# Mutating a minibinder against a LytTr domain

The target is a LytTr DNA-binding domain protein from Eubacteriales.

Target sequence: MKLFMNKNEKYEEPEVHMFFHKQTKEVEQVEKFVRSLSITIPAKYEDEIYKLYPTDIYYIETIDRRTYLYTASRVYESSENLLSLEKLLEAAGFIRVRKNCIINKYKLRSMMISKNSHIEAVLGNDEHIVVTRSYIAGIKEAFAR

The site combines strands, which carry M111, I113 and I119, with helical residues such as R133, I136, K140 and F143, and loop residues L108 and S117.

Starting binder: DYNDRILLALYIMQVIIAVEDGEGRGDLSDEAWDLIKELVENADSLSDEEKQEYYDAIYDAIQ

Here is the predicted structure of the unmutated complex.
């Protein structure tokens, strides 16, 4: 796939134009990712409702039946369950790493093998997220080419 | 590259899990070790220290 960049001040918002012969898997993946950038997630903080973009979120976790959205600065609460958020954010690069946790793969800095056969996802904000063994295959597919 | 480092960790962990799930605790097969060594040594971005950390983690995991 070729990329052409055209910087011009006339664009108030960025535009993506796709030119393609066939609807390949590659074209579909790019289309889904671009559409995912306009998704907003309602998020509660201190009794106020905010709208988050997928790129604001490092990971999402359910604790005691409440769903939390972790960003660089704050932890918000969502009224959506984790399964719904996983489906909504799949094209934005969110992947399941534990029963109760999904991470934004674009915030992932590295994976570590630690003592006692643990694997941990290390995020760009230095948080360490334990990855459950049964989810490793799905994570591999998200990074495979 | 970045994806290759992520995949390396995940492939290694899958080998460790296979050993733990009853293929016998202790040494990995010669073929499994050869695959792991090939993956680690072909990771151009790893320093010698980082490579040793992977080998140490594998050794600790199979104890």
């Amino acid at each position: 796939m070729k990329l052409f960049m055209n910087k011009n001040e006339k664009y108030e918002e960025p535009e993506v134009h796709m030119f393609f012969h066939k609807q390949t898997k590659e074209v579909e993946q790019v289309e889904k990712f671009v559409r995912s950038l306009s998704i907003t997630i309602p998020a509660k903080y201190e009794d106020e409702i905010y709208k988050l973009y997928p790129t604001d979120i490092y990971y999402i976790e359910t604790i005691d039946r409440r769903t939390y959205l972790y960003t660089a600065s704050r932890v918000y609460e969502s009224s959506e369950n984790l399964l719904s958020l996983e489906k909504l954010l799949e094209a934005a690069g969110f992947i399941r790493v534990r029963k109760n946790c999904i991470i934004n793969k674009y915030k992932l800095r590295s994976m570590m093998i630690s003592k006692n056969s643990h694997i941990e996802a290390v995020l760009g904000n230095d948080e360490h997220i334990v990855v459950t063994r049964s989810y490793i295959a799905g994570i591999k597919e998200a990074f495979a080419r | 590259d970045y994806n290759d480092r992520i995949l390396l960790a995940l492939y290694i962990m899958q080998v460790i899990i296979a050993v733990e799930d009853g293929e016998g605790r202790g040494d990995l097969s010669d073929e499994a070790w050869d695959l792991i060594k090939e993956l680690v040594e072909n990771a151009d971005s790893l320093s010698d220290e980082e490579k040793q950390e992977y080998y140490d983690a594998i050794y600790d995991a199979i104890q």

This 63-residue helical minibinder has no reliably predicted position on the target. Each mutant is made from, and compared with, the best design so far, called the template. All mutations are in the binder, and residues numbered above 100 are the target's. Structures and outcomes alike are computed, with none checked by experiment.

## 1. I17A

I17, in helix 1, has no assignable contacts. Is I17A expected to keep, gain or lose binding?

Prediction: Likely to lose binding. Neither design docks convincingly, so contacts cannot explain why the smaller side chain fares worse.

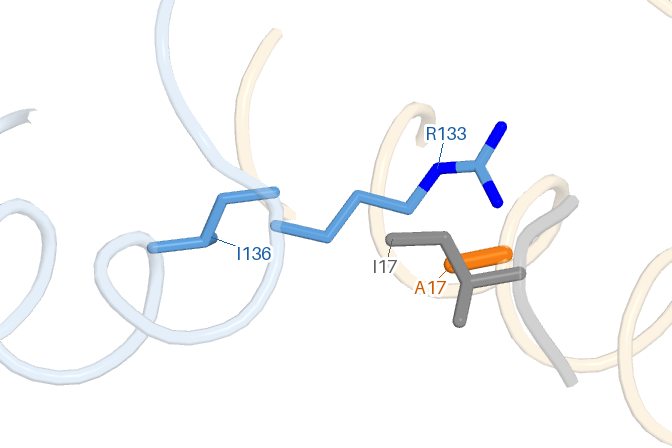
I17A near target R133 and I136, with the old side chain gray, the new one orange and target residues blue. Each close-up shows one of several predicted models, with close polar atoms joined by dashes; the text follows the consensus of the predictions, so the two can differ.

## 2. E20S

E20, also in helix 1, has no established partner. Is E20S a stronger or weaker binder than the template?

Prediction: Weaker, as modelled. Serine gives up length and charge, but with the placement still uncertain, no particular contact can be blamed.

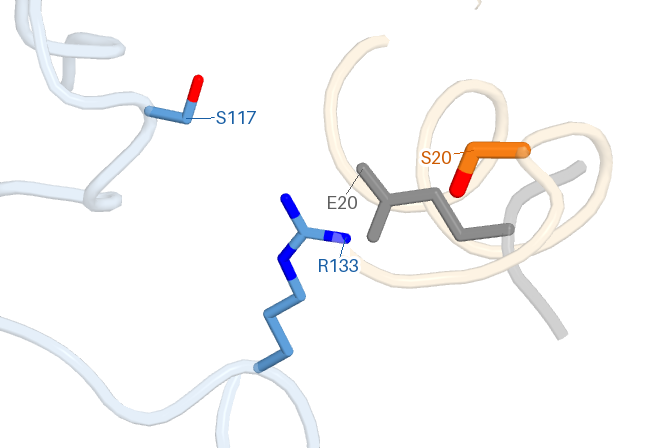
E20S with target S117 and R133.

## 3. N3R + I17Y

N3 and I17 lie toward opposite ends of helix 1, their partners undefined. N3R + I17Y: keep or toss?

Prediction: Keep; predicted binding improves greatly, and this becomes the template. The binder now has a definite placement. R3 rests against F143 and hydrogen-bonds to its backbone, while Y17 hydrogen-bonds to the S117 backbone and lies against S117, R133 and I136. Each combines surface contact with a polar bond, perhaps securing both ends of the helix, though their contributions cannot be separated here.

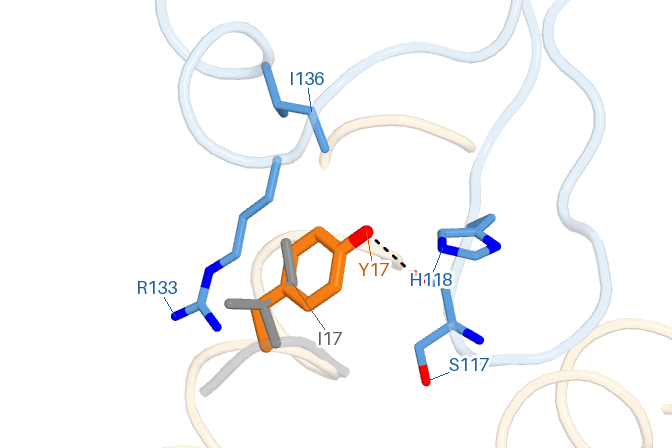
I17Y with target S117, H118, R133 and I136.

## 4. Y2F

Y2, in helix 1, touches L108, R109 and F143 and hydrogen-bonds to the L108 backbone. Would Y2F bind better or worse than the template?

Prediction: Neither; computed binding is about the same, and Y2 stays. F2 retains L108 and R109 but loses the hydrogen bond and the F143 contact, while binder R25 loses its bond to S117. The hydroxyl appears dispensable.

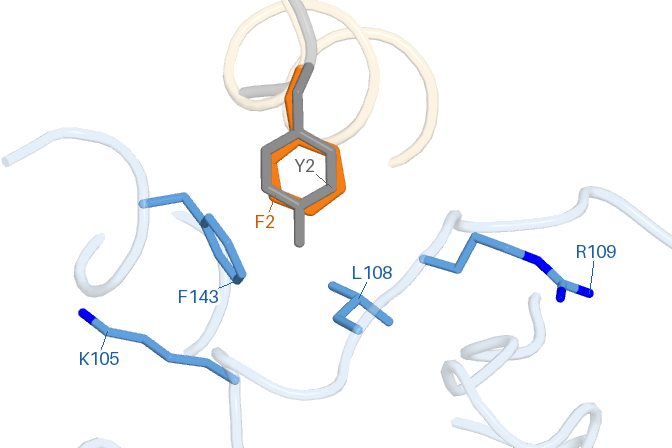
Y2F with target K105, L108, R109 and F143.

## 5. I36Y

I36, in helix 2, makes no lasting contact with the target. If I36Y were made, would binding suffer?

Prediction: Yes, binding is expected to suffer. Y36 makes no lasting contact either. Elsewhere, binder A43 gains S114 and D44 gains K115, while R25 loses N116 and S117, and Y54 loses I113. The larger ring may alter how the binder's helices fit together.

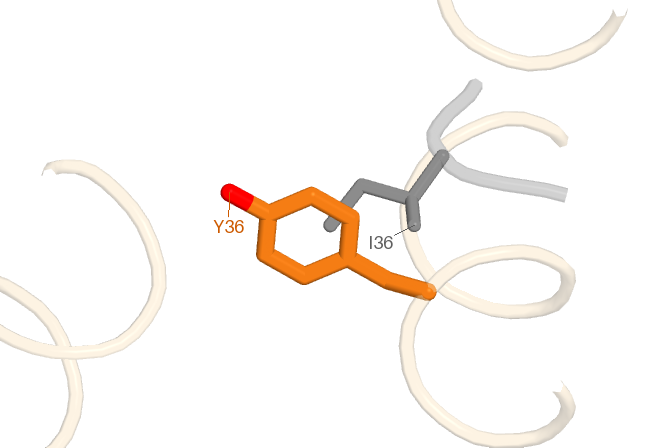
I36Y, with the old binder overlaid on the new pose and no target residue close enough to draw.

## 6. R3A + I6L

In helix 1, R3 holds F143 and I6 fits against L108, M111 and F143. Should R3A + I6L keep, gain or lose binding?

Prediction: Likely to lose a great deal, with no dependable docking left. Alanine cannot make arginine's side-chain hydrogen bond, and leucine's different branching may fit the hydrophobic patch poorly. Either or both could be responsible.

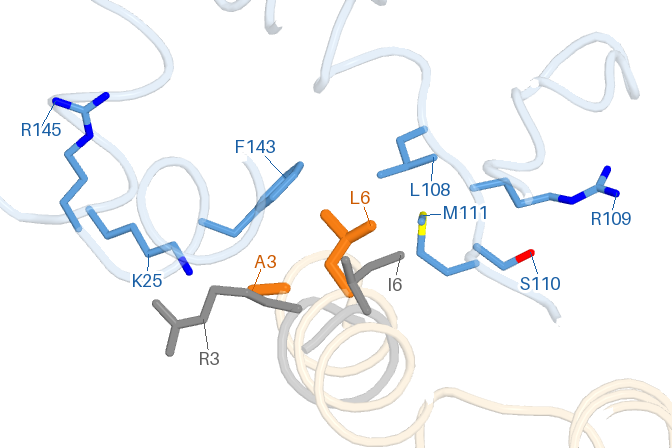
R3A + I6L with target residues including L108, M111, F143 and R145.

## 7. I12L + I58Y

I12 in helix 1 presses against I113, which I58 in helix 3 only grazes. Is I12L + I58Y stronger or weaker than the template?

Prediction: Far weaker in the model, and its placement becomes uncertain. Altered branching or added bulk may upset packing around I113, but neither mutation is tested alone.

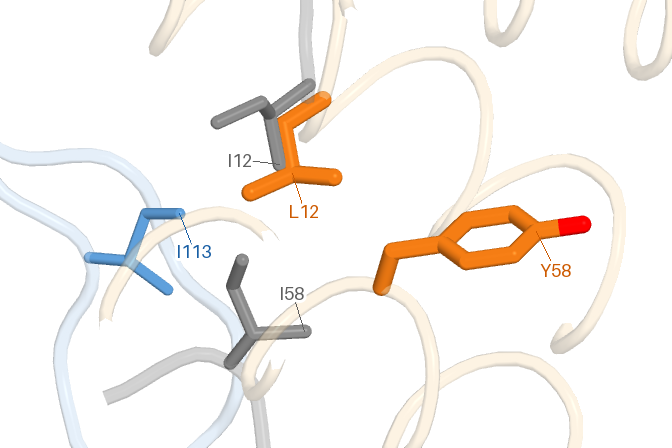
I12L + I58Y with target I113.

## 8. A61Q

A61, in helix 3, forms backbone-to-backbone hydrogen bonds with N116 and S117. A61Q: keep or toss?

Prediction: Toss; predicted binding worsens sharply. Q61 bonds to the S114 and S117 backbones and touches K115. Binder M13 gains H118, but R25 loses N116 and S117. Alanine's small size may allow a close backbone approach that the new contacts cannot replace.

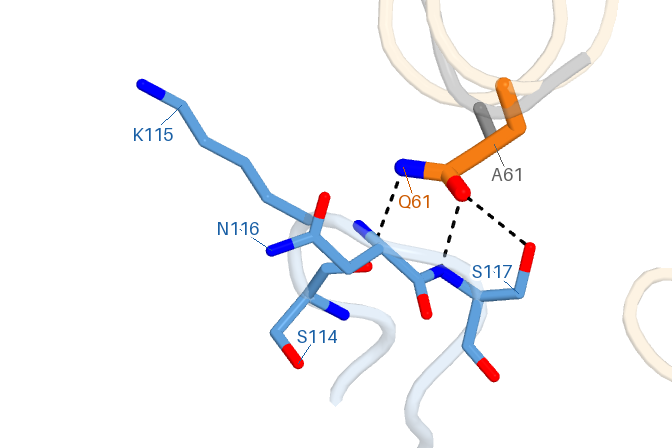
A61Q with target S114, K115, N116 and S117, the old binder overlaid on the new pose.

## 9. L10Y

L10, midway along helix 1, nestles against I136, I139 and K140. Would L10Y bind better or worse than the template?

Prediction: Much worse, as computed, and no clear binding position remains. A rigid, hydroxyl-tipped ring is probably too large and polar for the space leucine fills.

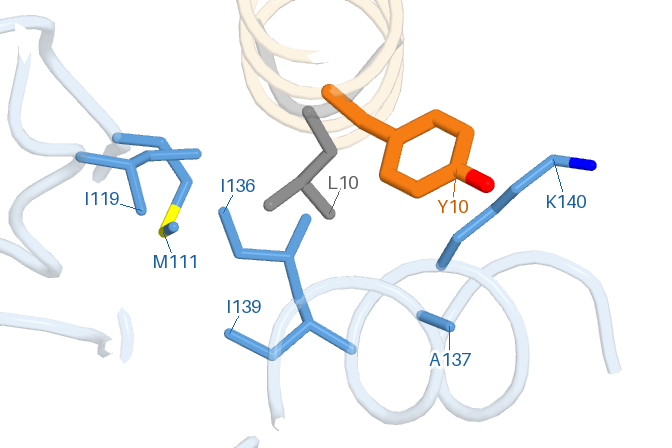
L10Y with target residues including M111, I119, I136, I139 and K140.

## 10. Y17R

Y17 bonds to the S117 backbone and lies against S117, R133 and I136. Would binding suffer with Y17R?

Prediction: Yes, modelled binding suffers badly, and the binder no longer settles on the site. Arginine removes the ring and may be repelled by R133. This single mutation suggests that tyrosine matters in its own right.

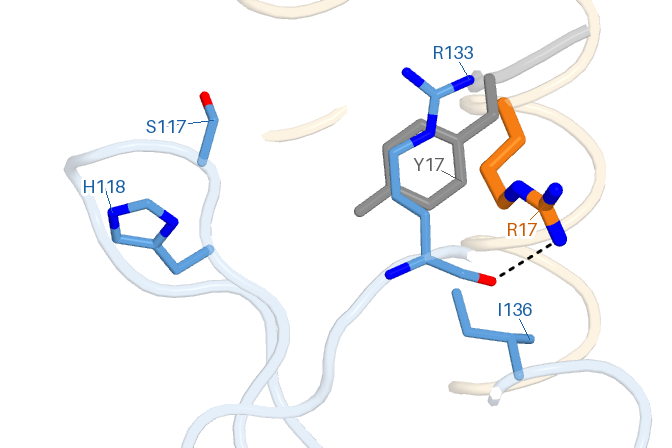
Y17R with target S117, H118, R133 and I136.

## 11. E20T

In the current template, E20 hydrogen-bonds to S117. Is E20T expected to keep, gain or lose binding?

Prediction: Likely to lose heavily, leaving no trustworthy placement. Threonine may be too short to reach S117, and it favors helices less than glutamate does. Both ideas also fit the earlier E20S result.

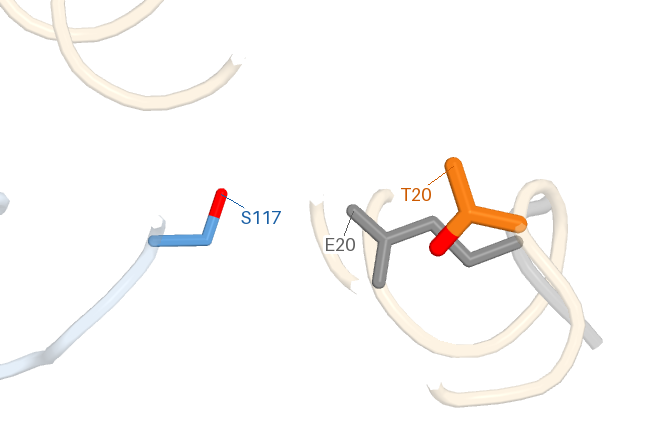
E20T with target S117.

## 12. R5K

R5, in helix 1, has no persistent target partner. Is R5K a stronger or weaker binder than the template?

Prediction: Stronger, as modelled, and K5 joins the template. Lysine keeps the charge and likewise has no steady partner. Binder A43, D44 and D48 gain S114, K115 and M112 respectively, while R25 loses N116 and S117, and Y54 loses I113. The effect seems indirect, and since I36Y gives a similar shift with the opposite outcome, these contacts do not explain it.

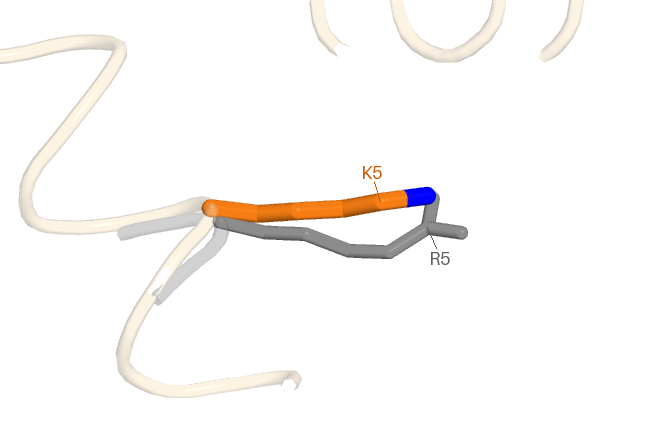
R5K, with no target residue near enough to draw.

## 13. Q14E

Q14, in helix 1, touches I136 and K140 and hydrogen-bonds to the latter. Q14E: keep or toss?

Prediction: Keep; computed binding improves, and E14 enters the template. It preserves both packing contacts and forms a salt bridge with K140. Glutamate has nearly glutamine's shape, so it probably adds charge attraction without disturbing the fit.

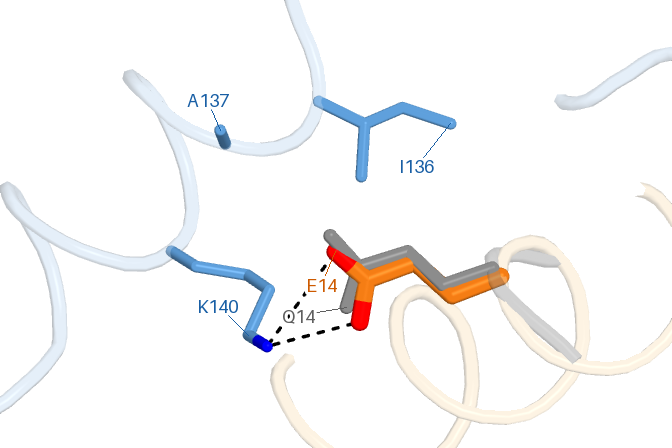
Q14E with target I136, A137 and K140.

## 14. R3N + L10P

R3 engages F143, and L10 meets I136, I139 and K140. Would R3N + L10P bind better or worse than the template?

Prediction: Far worse in the model, with no convincing complex. Proline lacks the backbone NH that a helix needs and may kink helix 1, while asparagine has less reach than arginine. Their shares of the loss are unknown.

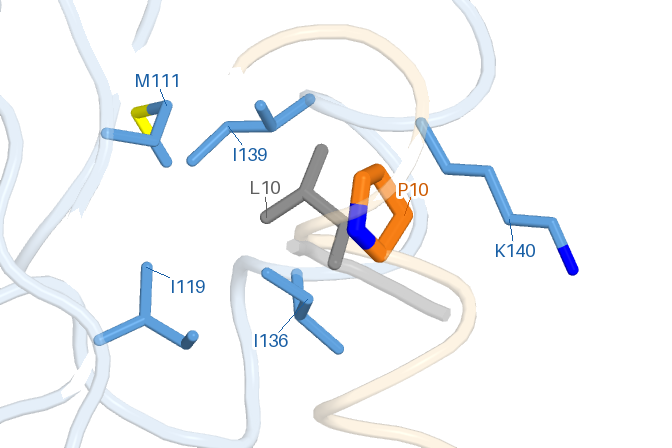
L10P with target M111, I119, I136, I139 and K140.

## 15. I6M + Y17I

I6 touches L108, M111 and F143, while Y17 engages S117, R133 and I136. If I6M + Y17I were made, would binding suffer?

Prediction: Yes, a severe loss is expected, and the placement becomes unreliable. Isoleucine lacks tyrosine's ring and hydroxyl, consistent with the Y17R result, but the longer, more flexible methionine could also contribute.

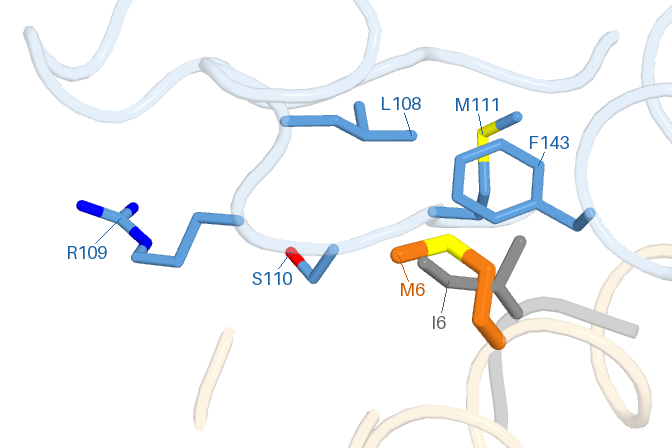
I6M with target L108, R109, S110, M111 and F143.

## 16. R3Y + Y55N

R3 touches F143 and bonds to its backbone, while Y55, in helix 3, bonds to the M111 and I113 backbones. Should R3Y + Y55N keep, gain or lose binding?

Prediction: Likely to lose binding. Y3 touches F143 without the hydrogen bond, and N55 only brushes M111. Binder Y17 also stops packing against S117, and Q52 against M112. The missing bonds to the target backbone are a plausible cause, though neither mutation is isolated.

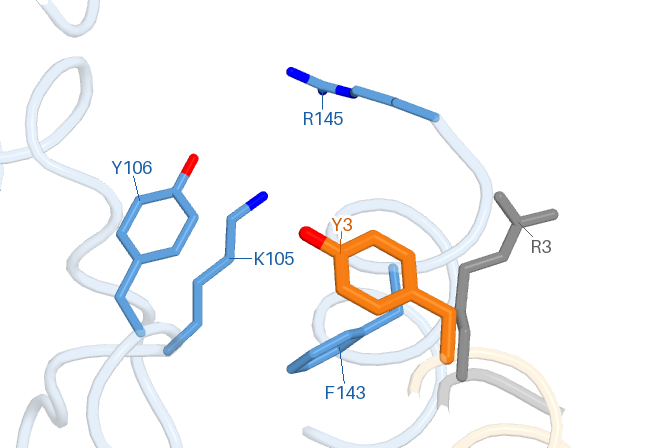
R3Y with target K105, Y106, F143 and R145.

## The resulting design and its lessons

The best design is mutant 13, which carries N3R + R5K + Q14E + I17Y and is predicted to bind far better than the start, with a confidently modelled interface.

Final sequence: DYRDKILLALYIMEVIYAVEDGEGRGDLSDEAWDLIKELVENADSLSDEEKQEYYDAIYDAIQ

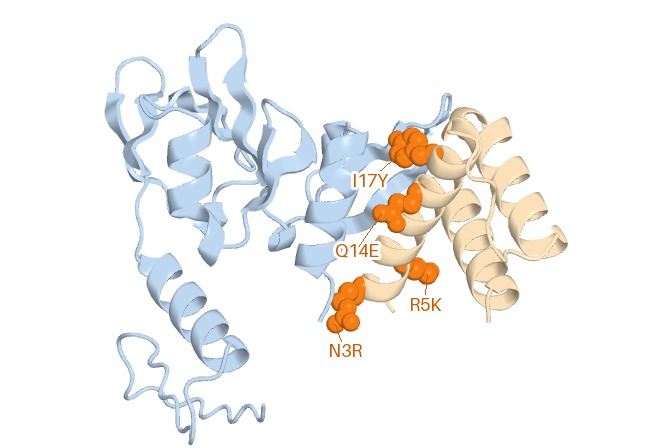
The final complex, with the target pale blue, the binder pale orange and side chains that differ from the start as orange spheres.

The predictions favor a hydrophobic face on binder helix 1. I6, L7, A9, L10, I12 and M13 cover a surface that includes target L108, M111, I113, I119, I136, I139 and F143. Around it, they favor side chains long enough to make polar bonds: arginine at 3 for the F143 backbone, and tyrosine at 17 and glutamate at 20 for S117. Acidic E14 and D21 complement target K140 and R133, while position 2 accepts tyrosine or phenylalanine.

Helix 3 engages the backbone of the target strand through K51 and Y55, with A43 and D44 of helix 2 alongside. Several of these positions are never mutated alone, so their roles rest largely on the modelled structure. Lysine is preferred to arginine at 5, for unclear reasons.

The predictions disfavor added bulk at 10, 36 and 61, arginine at 17, and short hydroxyl side chains at 20. More tentatively, the paired mutations argue against proline within helix 1 and against giving up hydrogen bonds to the target backbone.